# A nanobody on the helical face of a putative dehydratase

The surface our nanobody covers is a patch of helices on a putative pterin-4-alpha-carbinolamine dehydratase from Thauera, where an exposed tryptophan and a few aliphatic side chains lie among polar and charged neighbors. Every structure we will discuss is computed, and every change in binding is a prediction, with no measurement behind it.

Here is the target: MDSEAVATPGTPVVALTEDEIRRELAGVPAWQREGDRLVREFAFANFDRTMAFVNAVAWVAHAEDHHPDLLVSYARCRVEYSTHDCNGLSQRDFNCARQLDQLYARRA

And here is the starting nanobody: EVQLVESGGGLVQTGGSLRLSCTASGSLISFLSMGWYRQVPGTQYELVAGITRRGRLKYEDSVKGRFTISRDNAKNTLYLQMNSLKPEDTGMYYCAGIESPLGTISWGQGTQVTVSS

Modelled complex:
């Protein structure tokens, strides 16, 4: 059985409270909150390495059904998460952020 | 939480084939989005192939047409069929699974693939 399609229409995404955001930020210390967005810039040695990361981010976005805004440069990738459904930040934003951190950490 | 164990790596000649397996325990793979990564020591990990829990596929350009990712929910196993292998495919291959509720990626220990010329 595939995962239950609980994210069907009518299931609201709940915005995190300020206290919940503060707690979640402690788990992703390289990310910063900018208004309703959770942001991190990742650095790389060159464009090939940058694009390898971008491709992994695309995989995470599809896996989580949650897509960030990306600004891609030669050796940097700025990732911005937000949850438009709740006009703020949700658990999905922080789940994705933690996953990107784990992908980046394995680049050694 | 979920534990992943890879197998099927080995030494193979250029042009040969291997099938990698990744058996999961602690969760059903139908609840996971999964993928294969590879690394030559001292270089960056790169996604080789991925399959989301809803079945969406992703392949690295250099393996398209040669590699096929698939899963068997009854055996709780993810596969990577690798055909027309090249020396550039040499590396340690890792199975990865996304555990959405935890916001984590679980990784196996890896299986070595060596393609000789």
């Amino acid at each position: 059985m595939d995962s239950e399609a609980v994210a069907t229409p009518g299931t609201p995404v709940v915005a995190l409270t300020e206290d919940e955001i503060r707690r979640e930020l402690a788990g992703v210390p390289a990310w910063q909150r900018e208004g309703d967005r959770l942001v991190r810039e990742f650095a790389f040695a060159n464009f090939d390495r940058t694009m390898a990361f971008v491709n992994a981010v695309a995989w995470v976005a599809h896996a989580e059904d949650h897509h960030p805004d990306l600004l891609v440069s030669y050796a940097r990738c700025r990732v911005e998460y937000s949850t438009h459904d709740c006009n703020g930040l949700s658990q999905r934003d922080f789940n994705c952020a933690r996953q990107l951190d784990q992908l980046y950490a394995r680049r050694a | 939480e979920v534990q992943l164990v890879e197998s099927g790596g080995g030494l193979v000649q250029t042009g040969g084939s291997l099938r990698l397996s990744c058996t999961a325990s602690g969760s059903l793979i139908s609840f996971l989005s999964m993928g294969w990564y590879r690394q030559v020591p001292g270089t960056q990990y790169e996604l080789v192939a991925g399959i989301t829990r809803r079945g969406r596929l992703k392949y690295e350009d250099s393996v398209k047409g040669r590699f096929t990712i698939s899963r068997d929910n009854a055996k709780n196993t993810l596969y990577l069929q690798m055909n027309s292998l090249k020396p550039e495919d040499t590396g340690m291959y890792y199975c990865a699974g996304i555990e959405s509720p935890l916001g984590t990626i679980s990784w196996g220990q890896g299986t070595q693939v060596t393609v000789s010329s």

Numbering is sequential along each chain, with no antibody scheme applied. At each step a script mutates the parent sequence, meaning the best design so far. Mutated residues always belong to the nanobody, and the residues they touch belong to the target.

## Step 1

We begin with isoleucine 51 to valine in CDR2 and glycine 103 to arginine in CDR3. Ile51 only grazes Trp59, while the Gly103 backbone hydrogen-bonds to Gln102. The pair is predicted to weaken binding severely, and no reliable complex emerges. Arginine may crowd a spot where the backbone approaches the target, though either mutation could be responsible.

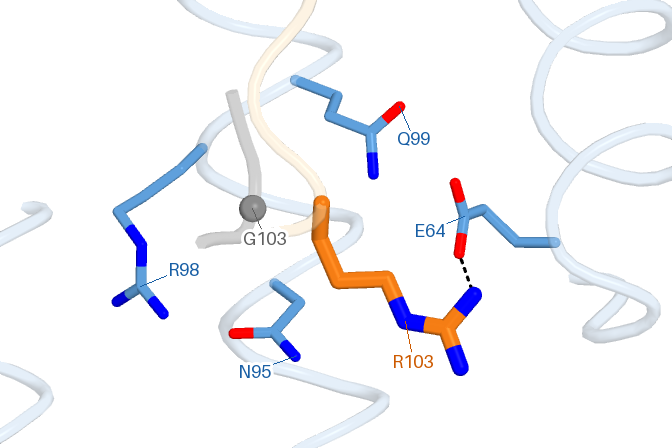
Glycine 103 to arginine near the target's Glu64, Asn95, Arg98 and Gln99, with the old side chain gray, the new one orange and target residues blue. Each close-up shows one of several predicted models, with close polar atoms joined by dashes; some don't hold up in repeat predictions, and the text doesn't count them.

## Step 2

Next come arginine 56 to lysine and glycine 103 to lysine. Arg56, in CDR2, lies against His62 and hydrogen-bonds to it, and Gly103 has its bond to Gln102. This variant is far inferior by the score. Its placement is uncertain, so we cannot read new contacts, but a long, positive side chain at 103 is again a suspect.

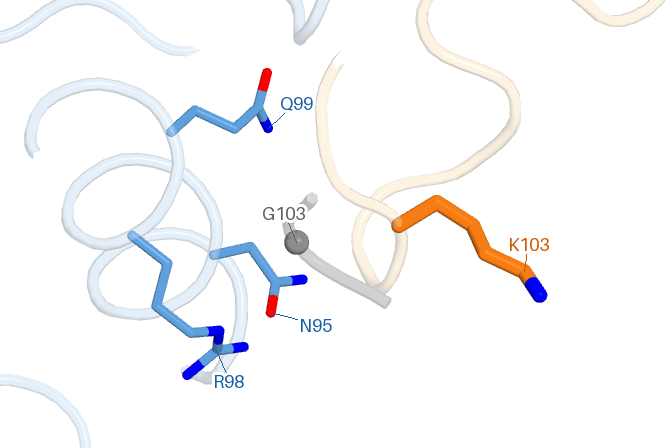
Glycine 103 to lysine beside the target's Asn95, Arg98 and Gln99.

## Step 3

Now take serine 100 to glycine, in CDR3. The serine hydrogen-bonds to Glu64 and, through its backbone, to Asn95. By the model, the mutant is less likely to bind. Glycine only brushes Glu64, Asn95 and Gln99, and losing both bonds probably explains the cost in this parent.

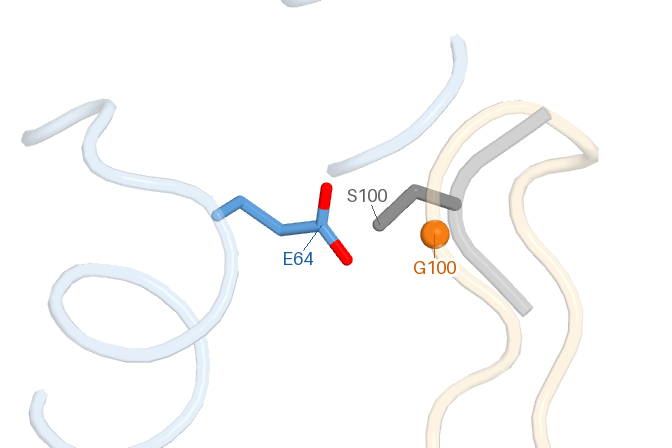
Serine 100 to glycine, with the target's Glu64.

## Step 4

Here we combine serine 33 to threonine, in CDR1, with isoleucine 98 to valine, in CDR3. Ser33 rests on Ala63, and Ile98 on Trp59 and Val60. Together they are predicted to impair binding. Thr33 shifts to Trp59 and Val98 to Gln99. Despite gains elsewhere in CDR3, the nanobody's Tyr37 leaves Trp59 and its Ser100 loses the bond to Glu64, suggesting a less snug fit.

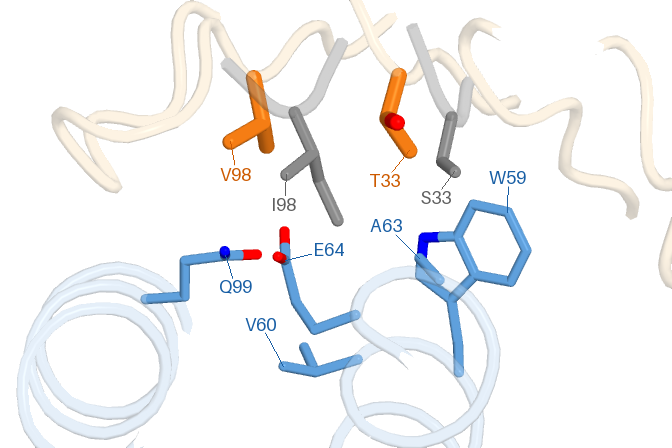
Isoleucine 98 to valine and serine 33 to threonine, around the target's Trp59, Val60, Ala63, Glu64 and Gln99.

## Step 5

We try isoleucine 98 to leucine with glycine 103 to aspartate, changing the residue on Trp59 and Val60 and the one bonded to Gln102. The result is inferior by the score, and the model cannot place it with confidence. Position 103 has now fared poorly with either charge, hinting at a problem of space, although always alongside another mutation.

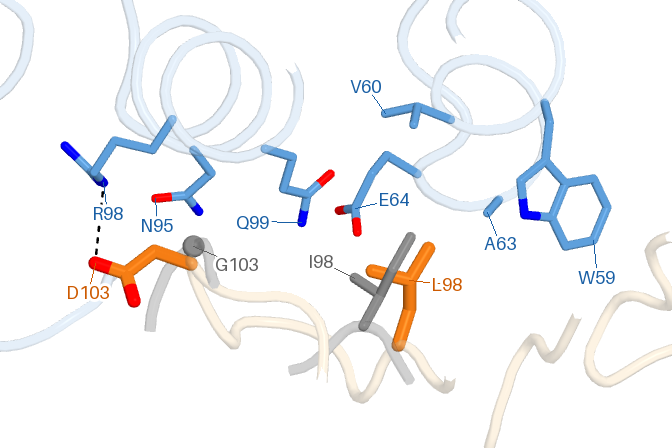
Glycine 103 to aspartate and isoleucine 98 to leucine, with the target's Trp59, Val60, Glu64, Asn95 and Arg98 among those drawn.

## Step 6

Staying in CDR3, we make proline 101 to alanine and threonine 104 to asparagine. Pro101 skims Asn95, and Thr104 skims Gln99 and Gln102. The combination is predicted to strengthen binding, and both mutations join the parent sequence.

The new residues touch just as lightly. Elsewhere, the nanobody's Thr52 trades Ala63 for Trp59, while its Tyr37 and Ile98 lose Trp59. These contacts do not explain the gain; perhaps the loop settles more easily without proline.

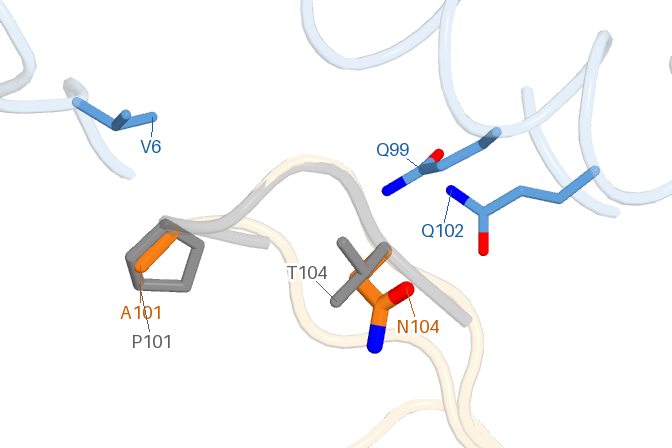
Threonine 104 to asparagine and proline 101 to alanine, near the target's Val6, Gln99 and Gln102.

## Step 7

Consider isoleucine 98 to valine by itself. In the new parent, Ile98 leans on Val60. The mutation is predicted to weaken binding. Valine touches Trp59 instead, and the nanobody's Thr52 loses that ring. With one carbon fewer, valine probably fills this hydrophobic spot less well.

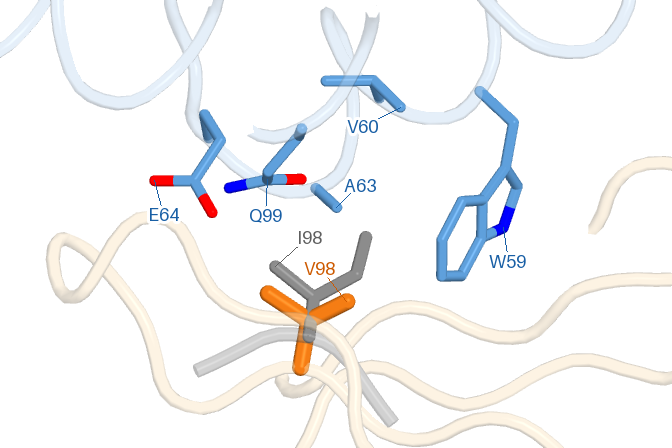
Isoleucine 98 to valine among the target's Trp59, Val60, Ala63, Glu64 and Gln99.

## Step 8

This step pairs methionine 34 to tryptophan, in CDR1, with leucine 102 to isoleucine, in CDR3. Met34 has slight contact with Trp59, and Leu102 with Asn95 and Arg98. The design is less likely to bind, by the model. Its contacts are unchanged and offer no explanation, but residue 34 usually points into a nanobody's core, where tryptophan might fit badly.

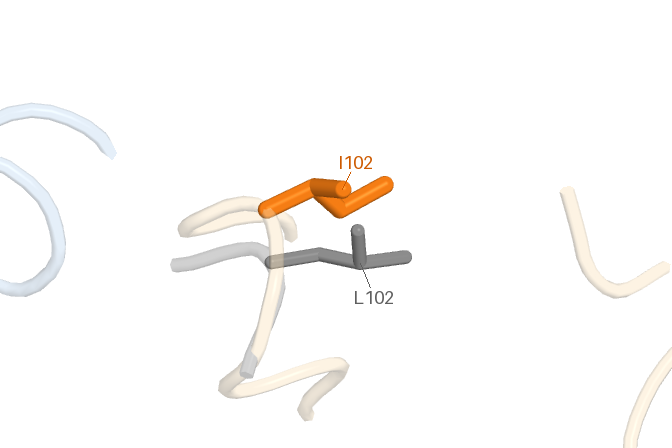
Leucine 102 to isoleucine, with no target residue close enough to draw.

## Step 9

We turn to leucine 28 to aspartate and asparagine 104 to threonine. Leu28, in CDR1, has no lasting target contact, and Asn104 grazes Gln99 and Gln102. Predicted binding is essentially unchanged, so the parent stays. The replacements sit much as their predecessors do, and the nanobody's Ile98 regains Trp59. Unless the effects cancel, both positions seem to have some latitude.

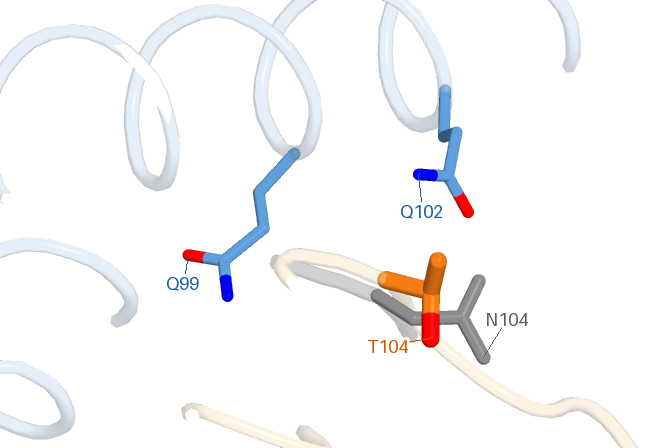
Asparagine 104 to threonine beside the target's Gln99 and Gln102.

## Step 10

Now we have glycine 50 to leucine, in CDR2, and serine 100 to lysine. Gly50 lies at the edge of Trp59, and Ser100 bonds to Glu64 and Asn95. A large impairment of binding is predicted, with no dependable arrangement of the two proteins. Lysine could in principle pair with Glu64, but either site may lack room for the added bulk.

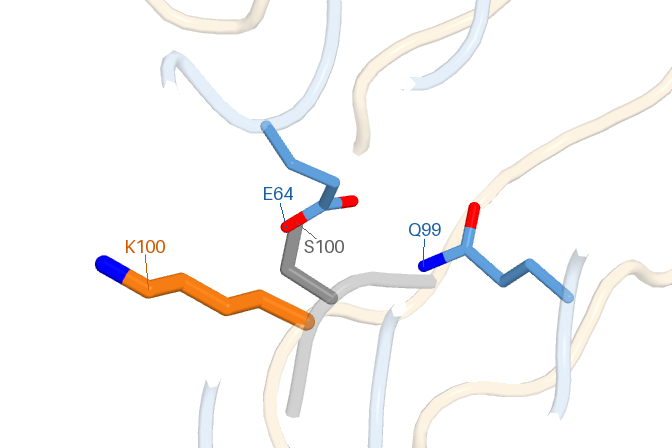
Serine 100 to lysine near the target's Glu64 and Gln99.

## Step 11

The mutations here are threonine 52 to asparagine, in CDR2, and glutamate 99 to glutamine, in CDR3. Thr52 sits against Trp59, while Glu99 just reaches the target's Gln99. By the score, the variant is inferior. Asn52 only brushes His62 and Ala63, the new glutamine has no steady partner, and the nanobody's Gln44 loses the target's Ala52. Giving up the tryptophan contact is one plausible cause.

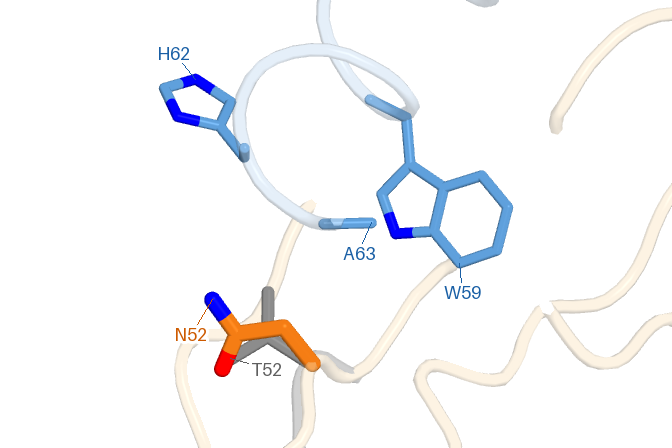
Threonine 52 to asparagine, with the target's Trp59, His62 and Ala63.

## Step 12

What about serine 33 to methionine? The small serine fits against Ala63. The model finds this mutant far less likely to bind and cannot settle on a complex. Since the mutation stands alone, we can reasonably infer that the gap here is too tight for a long side chain.

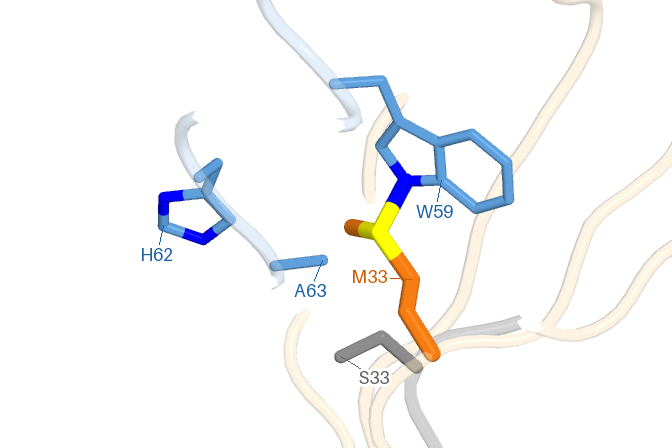
Serine 33 to methionine near the target's Trp59, His62 and Ala63.

## Step 13

We combine serine 100 to glycine with isoleucine 105 to phenylalanine. Ser100 bonds to Glu64 and Asn95. Ile105, also in CDR3, nestles against Gln99 and Leu103, with a backbone hydrogen bond to Gln102. Binding is predicted to weaken sharply, and the placement becomes unreliable. The drop exceeds that for glycine alone in an earlier parent, so the rigid ring may add a clash.

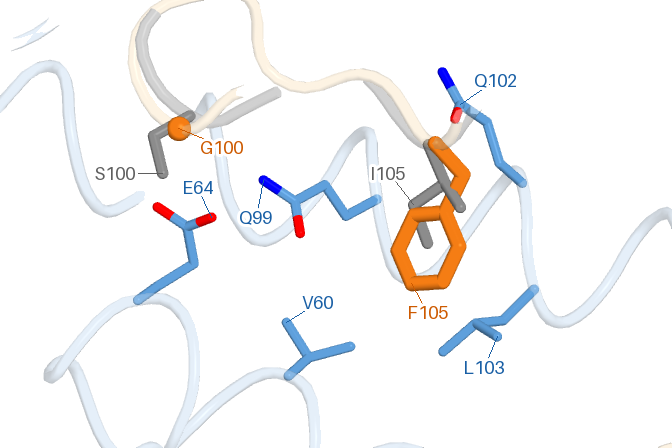
Isoleucine 105 to phenylalanine and serine 100 to glycine, around the target's Val60, Glu64, Gln99, Gln102 and Leu103.

## Step 14

Here is threonine 52 to asparagine alone, replacing a residue that rests on Trp59. It is predicted to impair binding. Asparagine lies against His62 and even hydrogen-bonds to it, while the nanobody's Gln44 loses the target's Arg49. The new bond apparently does not repay the lost packing.

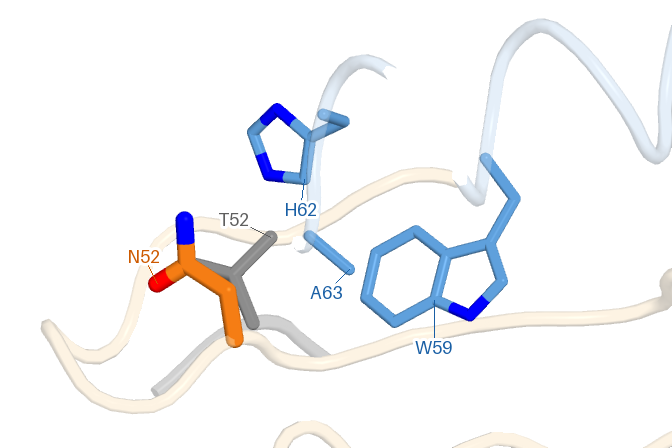
Threonine 52 to asparagine beside the target's Trp59, His62 and Ala63.

## Step 15

We test glycine 103 to leucine, at the backbone link to Gln102. The mutant is greatly inferior by the score, with no trustworthy binding geometry. This isolates position 103 and shows that an uncharged replacement also costs dearly. All four substitutions fit the idea that the loop needs glycine's small size or backbone freedom.

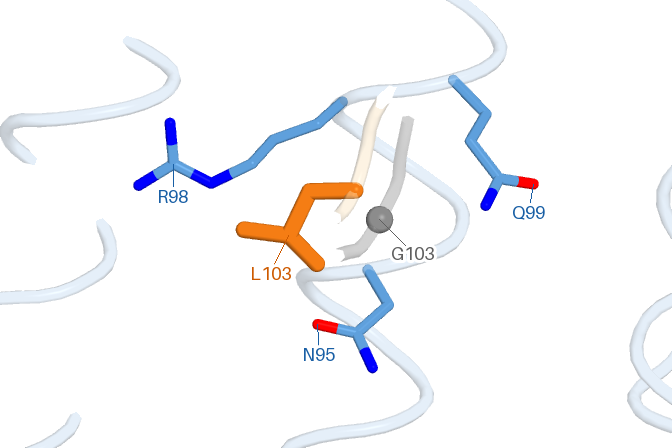
Glycine 103 to leucine near the target's Asn95, Arg98 and Gln99.

## Step 16

Next are glycine 50 to valine and isoleucine 105 to aspartate. Gly50 borders Trp59, and Ile105 covers Gln99 and Leu103 while bonding to Gln102. By the model, this design is much less likely to bind, and its position on the target is unresolved. Valine may crowd the tryptophan, or aspartate may bury a charge against Leu103; we cannot separate the two.

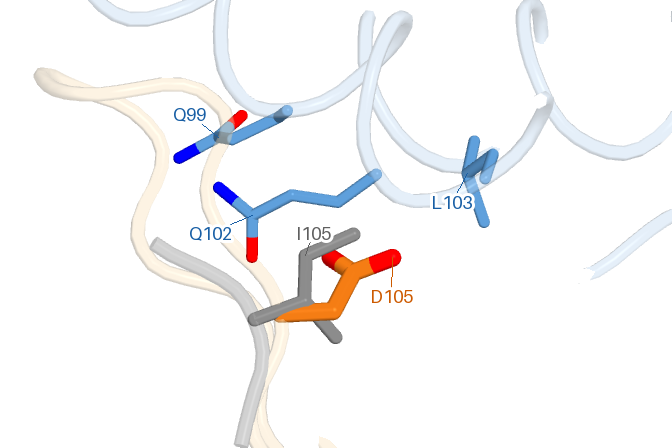
Isoleucine 105 to aspartate, overlaid on the earlier design's pose, with the target's Gln99, Gln102 and Leu103.

## Step 17

Now we pair threonine 52 to tyrosine with serine 100 to glycine. Thr52 touches Trp59, and Ser100 bonds to Glu64 and Asn95. The pair is predicted to improve binding, and we carry both forward.

Tyrosine spreads across Glu4, Trp59, His62 and Ala63, and Gly100 keeps the backbone bond to Asn95. The nanobody's Tyr37 gains the target's Ala56 and Trp59, and its Lys58 hydrogen-bonds to Asn55. A broad ring plausibly suits this partly aromatic surface. Glycine alone was costly earlier, so tyrosine may drive the gain, or the two may cooperate.

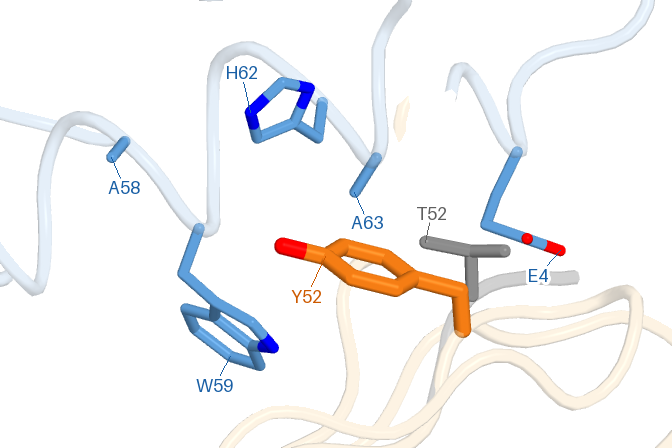
Threonine 52 to tyrosine among the target's Glu4, Ala58, Trp59, His62 and Ala63.

## Step 18

We try isoleucine 98 to leucine, where the parent's isoleucine touches Trp59, Val60, Ala63 and Glu64. The mutant is superior by the score and becomes the parent sequence.

Leucine confines itself to Trp59 and Val60. The nanobody's Ala101 gains a backbone hydrogen bond to Asn95, while its Tyr37 leaves Ala56. Leucine has isoleucine's bulk but branches farther from the backbone, which may let CDR3 seat better. In hindsight, the aspartate looks the likelier culprit in step 5.

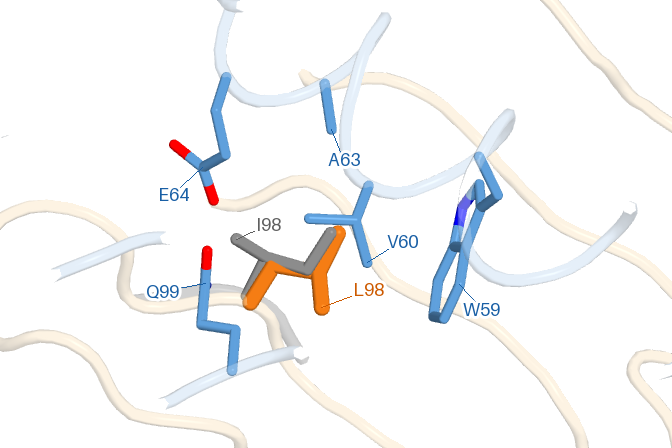
Isoleucine 98 to leucine among the target's Trp59, Val60, Ala63, Glu64 and Gln99.

## Step 19

Take tyrosine 52 to phenylalanine with leucine 98 to isoleucine. Tyr52 covers Trp59, His62 and Ala63, and Leu98 covers Trp59 and Val60. These mutations are predicted to weaken binding greatly.

Phenylalanine keeps the same partners, and isoleucine adds Ala63 and Gln99. However, the nanobody's Lys58 loses Asn55 and Trp59, and its Gly100 loses a backbone bond to Glu64. The fall is larger than undoing step 18 would suggest, so the tyrosine hydroxyl may matter, though its role is not evident from the contacts.

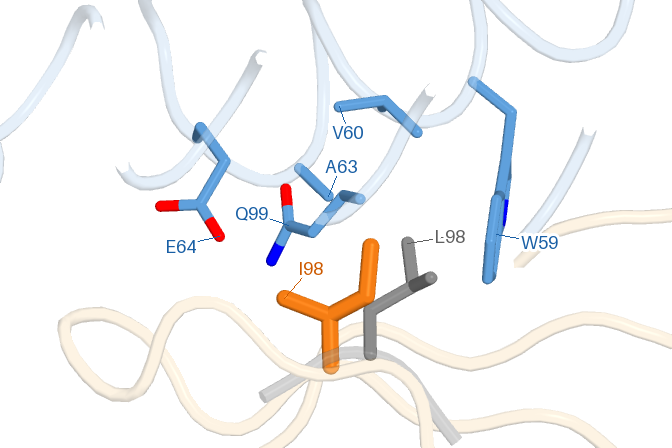
Leucine 98 to isoleucine, with the target's Trp59, Val60, Ala63, Glu64 and Gln99.

## What this target wants

The best design is that of step 18, carrying Tyr52, Leu98, Gly100, Ala101 and Asn104. It is far superior to the start by the score, and its interface is modelled with confidence.

Its sequence is: EVQLVESGGGLVQTGGSLRLSCTASGSLISFLSMGWYRQVPGTQYELVAGIYRRGRLKYEDSVKGRFTISRDNAKNTLYLQMNSLKPEDTGMYYCAGLEGALGNISWGQGTQVTVSS

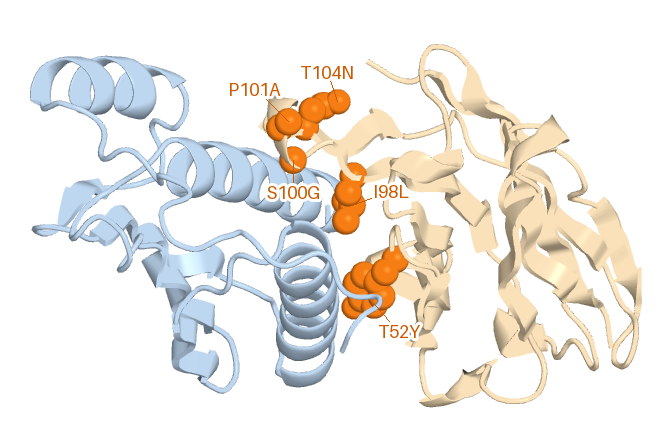
The final complex, with the target pale blue, the nanobody pale orange and the side chains that differ from the start as orange spheres.

The predictions favor surrounding the target's Trp59 with aromatic and aliphatic groups: tyrosine at nanobody position 52, leucine at 98, and the retained Tyr37, Leu47 and Lys58. The nanobody's Ile105 and Trp107 cover the target's Leu103, and its Gln44 and Tyr45 reach the target's Arg49, Arg106 and Arg107, though the framework residues are untested.

On the polar side, the predictions favor a CDR3 that binds through its backbone, with Gly100, Ala101, Gly103, Asn104 and Ile105 hydrogen-bonding to the target's Glu64, Asn95, Gln99 and Gln102. Glycine at 100 helps, if at all, only in the design family that has Tyr52.

In the nanobody, the predictions argue against replacing Gly103, putting a long side chain at 33, shortening 98 to valine or using asparagine at 52. Less certainly, since these come only in pairs, they also discourage bulk at 50, lysine at 100, phenylalanine at 52, and a ring or a negative charge at 105.